Researcher: This site on a MarR family transcriptional regulator from Bacillota mixes greasy side chains with charges of both signs. How can a small helical binder cover the first while satisfying the second?

Target: MNFDRVAILVKKAALEADKVQAPILQSYDLTVAQYKFLKKLYYSPKDSVRVMDLENTFSMTHSTAIDILQVLEKKGYTTRIVNPKDARSKIVSLTDKAYAEQKELEALGEEMEIAVTKNLTEKEKEQLILLLKKLIGE

Starting binder: SRVDVSKMSRRERRLFRRLLRAGRRLARLQAILERLSARAGSSSSETIARYQQRYSDAIDRFWDIADELDDDAIERALDLIF

A model of the two together, with the target as the first chain:
Amino acid sequence: MNFDRVAILVKKAALEADKVQAPILQSYDLTVAQYKFLKKLYYSPKDSVRVMDLENTFSMTHSTAIDILQVLEKKGYTTRIVNPKDARSKIVSLTDKAYAEQKELEALGEEMEIAVTKNLTEKEKEQLILLLKKLIGE
Amino acid sequence: SRVDVSKMSRRERRLFRRLLRAGRRLARLQAILERLSARAGSSSSETIARYQQRYSDAIDRFWDIADELDDDAIERALDLIF
């Protein structure tokens, strides 16, 4: 096979990354969407993330975000509390369980990155990141 | 430039139709996985694992067919599906 266009290779690489990441996440009983919500919450100031912030960040409907949050709540990772500054919105909070497992979930993210980039040297990975940022206008 | 299907050989048209069918299956499996991951309650991890394997297989099948077509046909299929 000889795919010579950046547009084709970017789409193929994204699909190949999905193949690699999904079984790693599944071994931790997480989907990609669930992992992304947790990651956003870990790297945001405590009690600063509203349900609408997750909707906007991940370009999803309110009902889809609620469905994901209901699963994360059942797994004991998140709760929702009333926003004292705006009663129309709810704040998503991490539980003590989520904070206790944070290092494990961060290591999971590193494991996925290593798996996605396994054929690259560290220097090639750094160069690819720079080129991809240029490609997307960052 | 757009691929002109009328200029494809009979073999190329058959492969292109197969590529589109494989791509639509891939897109449907992606949507199913999104819905399964967003459902409240007890969607079993075995069900999710089964659909993840089907998704992985669908990705491989799409690119195996794509390998027999030129880049213009591949880009056309990607634009029509995604």

Modeller: All structures and outcomes here are computed; none is measured. Initially, the binder's Trp63 lies against target Phe3, Ile8, Lys12 and Leu15, with its second and third helices supplying most of the interface.

Researcher: What happens with two binder substitutions, aspartate 60 to threonine and phenylalanine 82 to tyrosine?

Modeller: Predicted affinity decreases. Threonine removes a like charge beside target Glu16, but trades a salt bridge with target Lys19 for a hydrogen bond, perhaps a poor exchange. Position 82 remains peripheral.

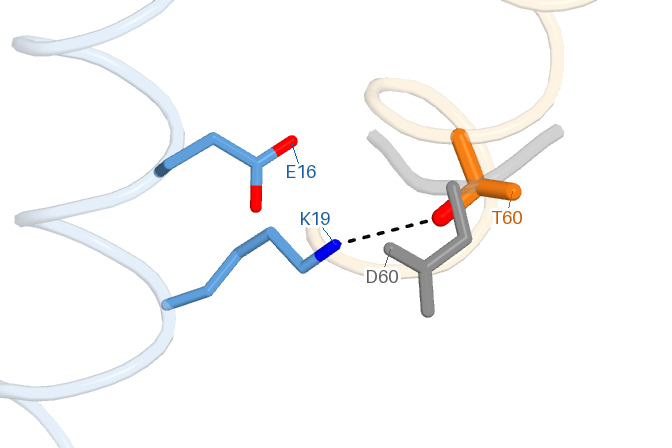
Aspartate 60 to threonine near target Glu16 and Lys19, with the old side chain gray, the new orange and target residues blue. Each close-up shows one of several predicted models, with close polar atoms joined by dashes; the discussion ignores those that don't recur across predictions.

Researcher: And arginine 39 to tyrosine with tyrosine 55 to tryptophan?

Modeller: The predicted effect is neutral. Trp55 rests against target Asp18 and Lys19 but lacks tyrosine's hydrogen bond to Asp18. Either residue at 39 only grazes target Val71.

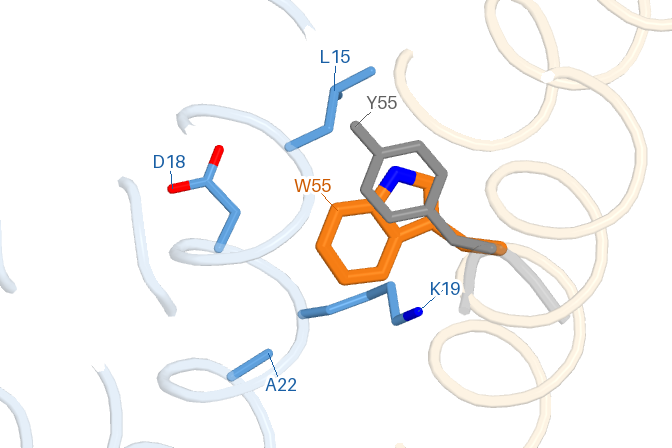
Tyrosine 55 to tryptophan beside target Asp18 and Lys19.

Researcher: What about serine 42 to tryptophan, alanine 49 to tyrosine and aspartate 71 to arginine?

Modeller: This variant is strongly disfavored by the calculation, with no reliable placement. The parent's Asp71 sits against target Arg5 and Ile8, so arginine might be repelled, though the added aromatics could also contribute.

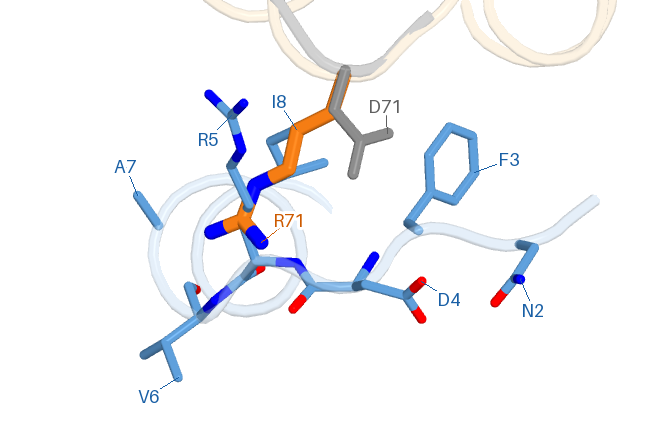
Aspartate 71 to arginine, overlaid on the earlier pose near target Arg5 and Ile8.

Researcher: Glutamine 52 to asparagine and tyrosine 55 to lysine?

Modeller: The modelled interaction gets stronger, and this becomes the parent sequence. Lys55 replaces the hydrogen bond to target Asp18 with a salt bridge, a plausible source of the gain. Asn52 still meets target Ala22, and binder Leu26 now contacts target Leu15.

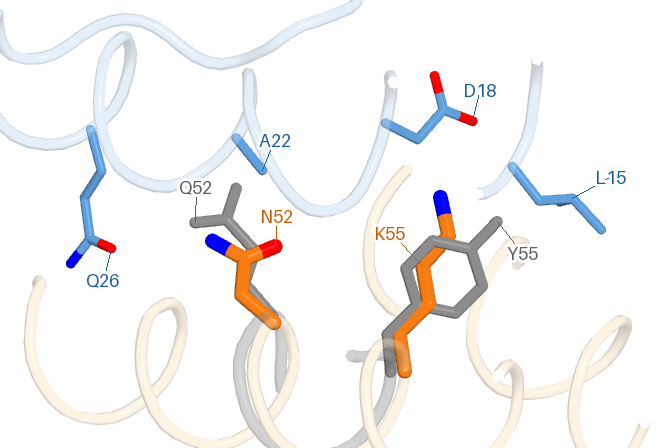
Glutamine 52 to asparagine and tyrosine 55 to lysine near target Ala22 and Asp18.

Researcher: How does lysine 55 to glutamate fare with isoleucine 59 to lysine?

Modeller: Predicted affinity decreases sharply, and the binding arrangement becomes uncertain. Glutamate would face the like charge of target Asp18, while lysine would put a charge where isoleucine covers target Leu15 and Lys19.

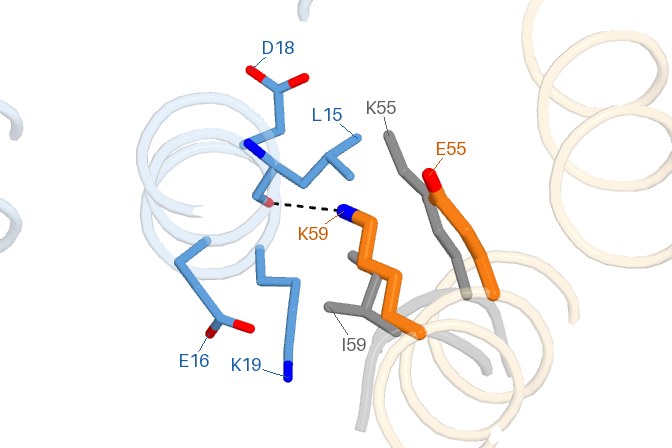
Lysine 55 to glutamate and isoleucine 59 to lysine near target Leu15, Asp18 and Lys19.

Researcher: Take isoleucine 48 to methionine, aspartate 60 to tyrosine and aspartate 79 to phenylalanine.

Modeller: The predicted effect is strongly negative, leaving no dependable complex. Positions 48 and 79 hardly engage the target in the parent, so suspicion falls on losing Asp60's salt bridge to target Lys19.

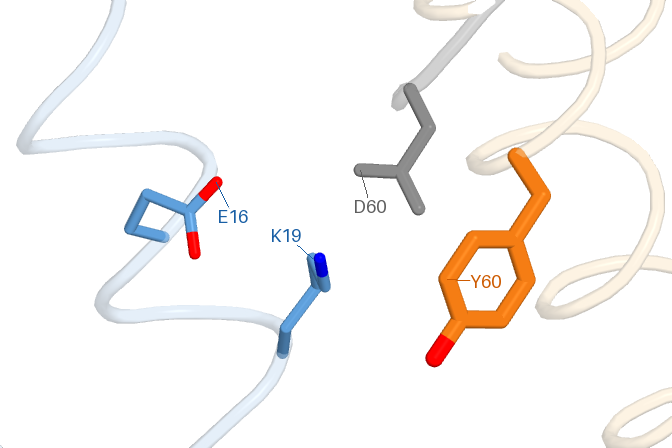
Aspartate 60 to tyrosine beside target Glu16 and Lys19.

Researcher: And leucine 26 to lysine, isoleucine 59 to leucine and alanine 66 to glycine?

Modeller: The modelled interaction gets weaker. Lys26 largely leaves target Leu15, Leu59 keeps Leu15 but loses target Lys19, and Gly66 scarcely reaches target Phe3. Binder Lys55 also loses its salt bridge. New contacts between binder Glu34 and target Thr31 apparently cannot compensate.

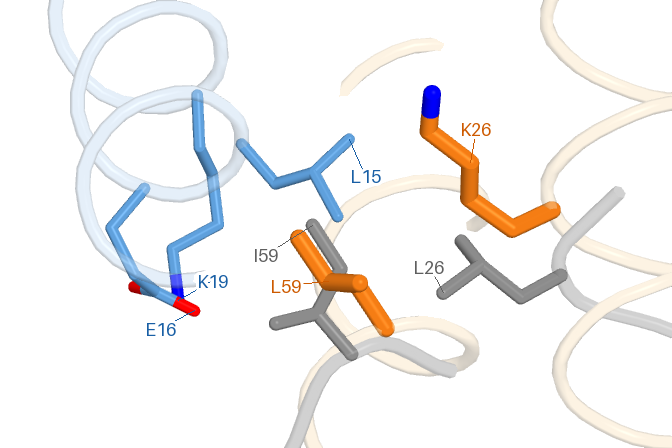
Isoleucine 59 to leucine and leucine 26 to lysine around target Leu15 and Lys19.

Researcher: What of leucine 26 to tyrosine, alanine 49 to valine and leucine 69 to tyrosine?

Modeller: The calculation disfavors them. Tyr26 still meets target Leu15, but Val49 loosens contact with target Gln26, and position 69 stays off the interface. Binder Lys55 again loses its bridge to target Asp18, which may matter more.

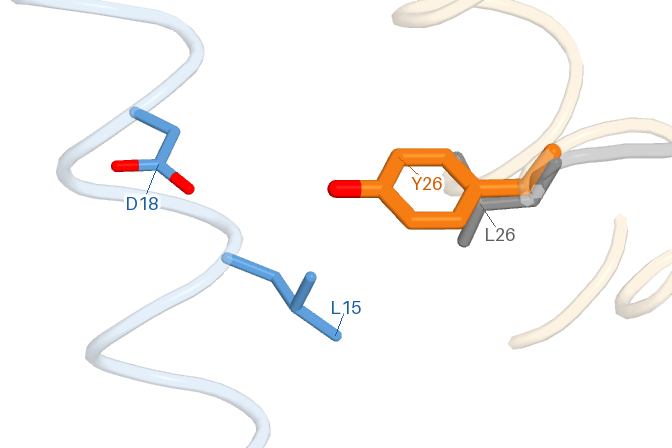
Leucine 26 to tyrosine near target Leu15 and Asp18.

Researcher: Leucine 26 to isoleucine, arginine 39 to aspartate and isoleucine 48 to valine?

Modeller: Predicted affinity increases, and all three enter the parent sequence. Val48, on the second helix, settles against target Thr31, whereas isoleucine only brushes target Gln26. That may help, since Ile26 has less contact with target Leu15 and Asp39 remains marginal.

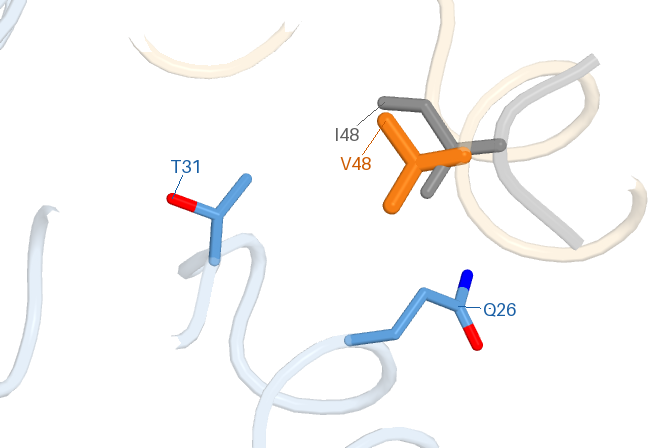
Isoleucine 48 to valine between target Gln26 and Thr31.

Researcher: What follows from serine 37 to leucine and isoleucine 59 to proline?

Modeller: The modelled interaction gets much weaker, without a trustworthy pose. Leucine cannot reproduce serine's side-chain hydrogen bond to target Thr31, and proline probably distorts the second helix where it crosses target Leu15.

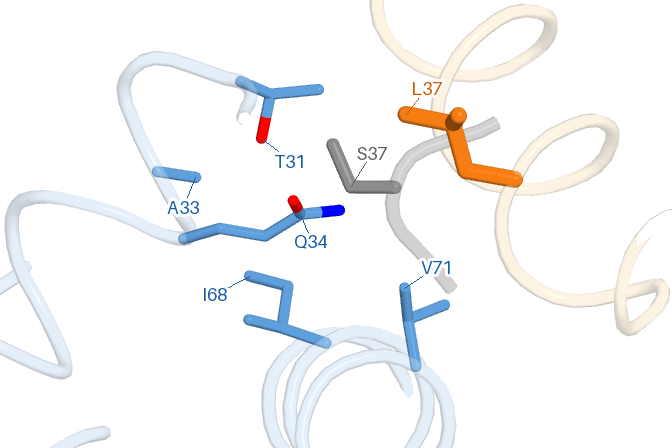
Serine 37 to leucine near target Thr31 and Gln34.

Researcher: And alanine 49 to phenylalanine with lysine 55 to glutamate?

Modeller: The predicted effect is negative. Glu55 puts a like charge beside target Asp18 in place of the salt bridge, suggesting repulsion. Despite its size, Phe49 has less contact with target Gln26 than alanine.

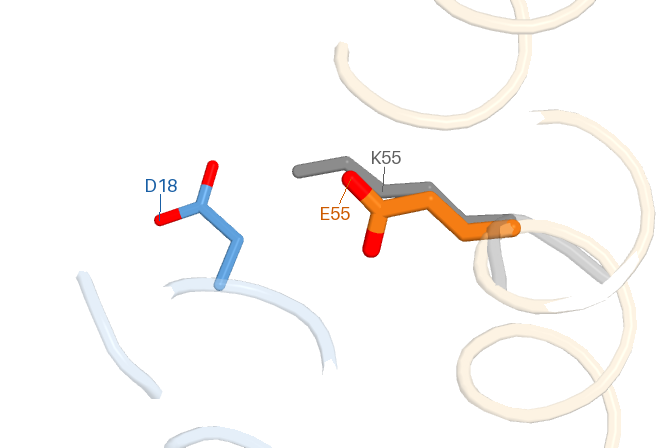
Lysine 55 to glutamate beside target Asp18.

Researcher: Consider asparagine 52 to glutamate, isoleucine 74 to alanine and leucine 78 to asparagine.

Modeller: Predicted affinity decreases greatly. Glu52 keeps target Ala22, but on the third helix Ala74 loses target Ile8, and polar Asn78 shifts from target Lys11 to Ile8. Binder Asp71 also stops resting on target Arg5 and Ile8. Poorer hydrophobic cover of Ile8 is a likely cost.

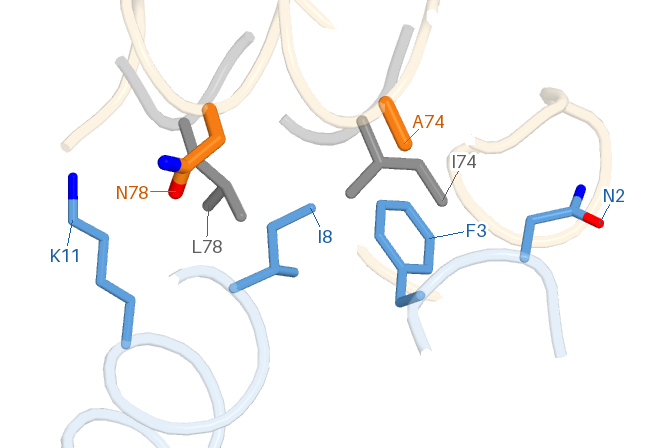
Isoleucine 74 to alanine and leucine 78 to asparagine near target Phe3, Ile8 and Lys11.

Researcher: What about glutamate 34 to leucine and aspartate 67 to phenylalanine?

Modeller: The pair is favored by the calculation and joins the parent sequence. Both replace acids that make little contact: Leu34, on the first helix, reaches target Thr64, and Phe67 lies against target Phe3. Either could help by burying nonpolar surface.

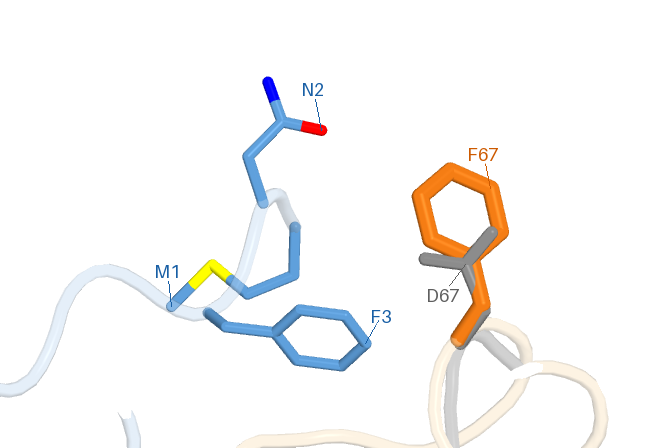
Aspartate 67 to phenylalanine beside target Phe3.

Researcher: Isoleucine 26 to glutamine and aspartate 60 to histidine?

Modeller: The predicted effect is strongly negative, and the binder's position is unresolved. Histidine gives up the negative charge facing target Lys19. Ile26 hardly reaches target Leu15, though a polar replacement might disturb the binder's own fold.

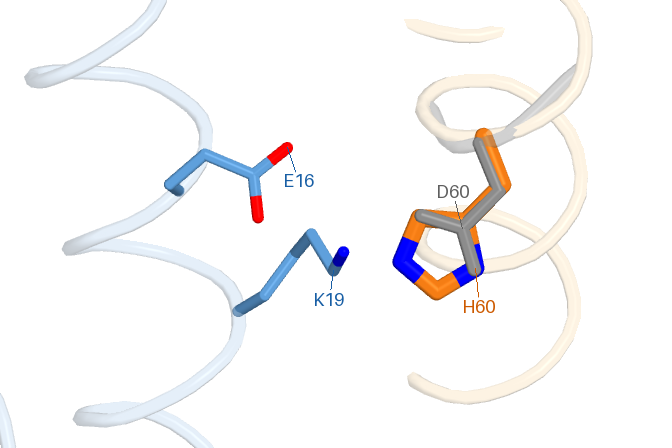
Aspartate 60 to histidine, overlaid on the earlier pose near target Glu16 and Lys19.

Researcher: And alanine 66 to valine with phenylalanine 67 to threonine?

Modeller: The modelled interaction gets far weaker. Val66 still meets target Phe3, but Thr67 loses it, and binder Asp71 no longer nestles against target Arg5 and Ile8. Threonine may be too short, and both beta-branched replacements suit helices poorly.

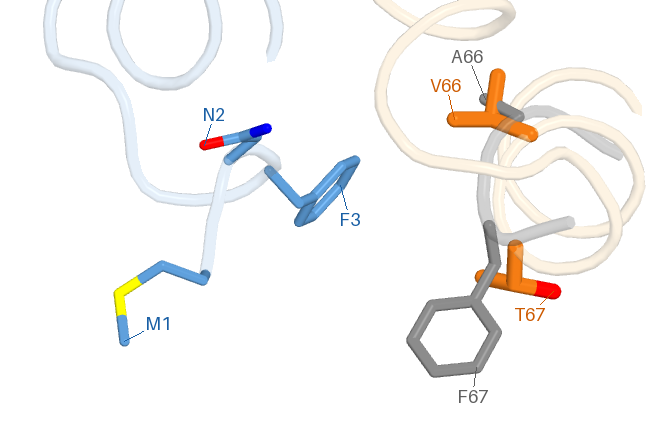
Alanine 66 to valine and phenylalanine 67 to threonine near target Phe3.

Researcher: What happens with serine 37 to glycine and aspartate 71 to proline?

Modeller: Predicted affinity is essentially unchanged, so the parent stays. Gly37 loses target Thr31 but retains the backbone hydrogen bond to target Gln34. Pro71 still touches target Arg5, without the salt bridge or the Ile8 contact. New contacts from binder Ile81 and Phe82 to target Leu15, Lys11 and Ala14 may compensate.

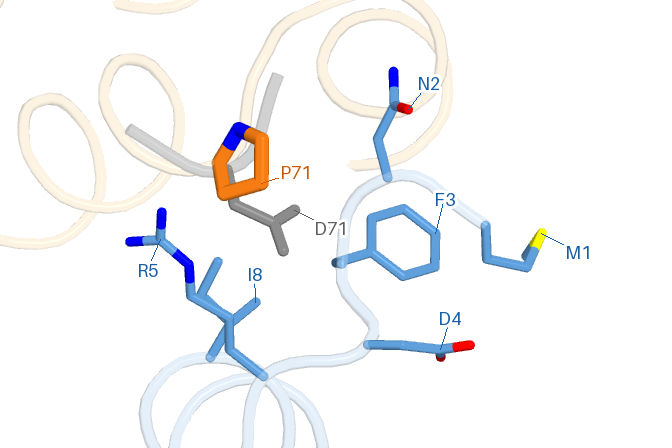
Aspartate 71 to proline near target Arg5 and Ile8.

Researcher: And arginine 35 to tyrosine, phenylalanine 67 to methionine and isoleucine 74 to valine?

Modeller: The calculation shows no preference, and the parent is retained. Met67 covers target Phe3 and reaches target Met1, Val74 keeps target Phe3 and Ile8, and position 35 stays off the interface. Similar hydrophobic side chains seem acceptable here.

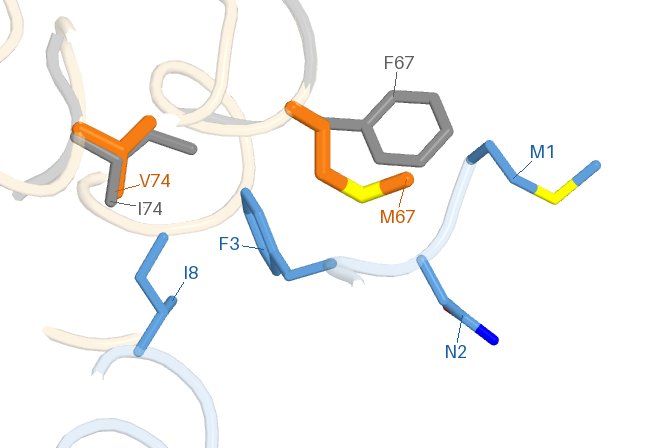
Phenylalanine 67 to methionine and isoleucine 74 to valine near target Met1, Phe3 and Ile8.

Researcher: Which design comes out best, and what does this target want?

Modeller: The best carries Ile26, Leu34, Asp39, Val48, Asn52, Lys55 and Phe67, with a confidently modelled interface and much higher predicted affinity than the start.

Final binder: SRVDVSKMSRRERRLFRRLLRAGRRIARLQAILLRLSADAGSSSSETVARYNQRKSDAIDRFWDIAFELDDDAIERALDLIF

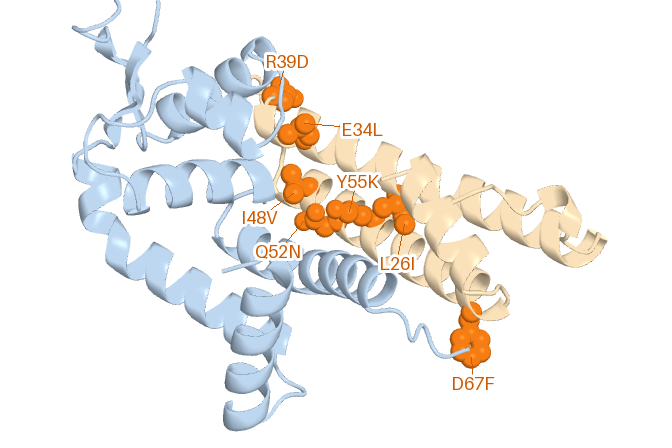
The final complex, with the target pale blue, the binder pale orange and side chains differing from the start as orange spheres.

Modeller: Substitutions always come in groups, so individual credit is inferred. The predictions favor hydrophobic cover for target Phe3, Ile8 and Leu15: isoleucine at binder position 59, phenylalanine or methionine at 67, and isoleucine or valine at 74, around Trp63, which is never varied. Binder Val48 and Leu34 extend contact to target Thr31 and Thr64.

They also favor opposite charges alongside this patch, binder Lys55 for target Asp18 and binder Asp60 for target Lys19. Acids at binder 71, 72 and 75 face target Arg5, though the one at 71 appears dispensable. The calculation argues against glutamate at binder 55, arginine at 71, removing the acid at 60, lysine or proline at 59, and side chains as small as threonine at 67 or alanine at 74.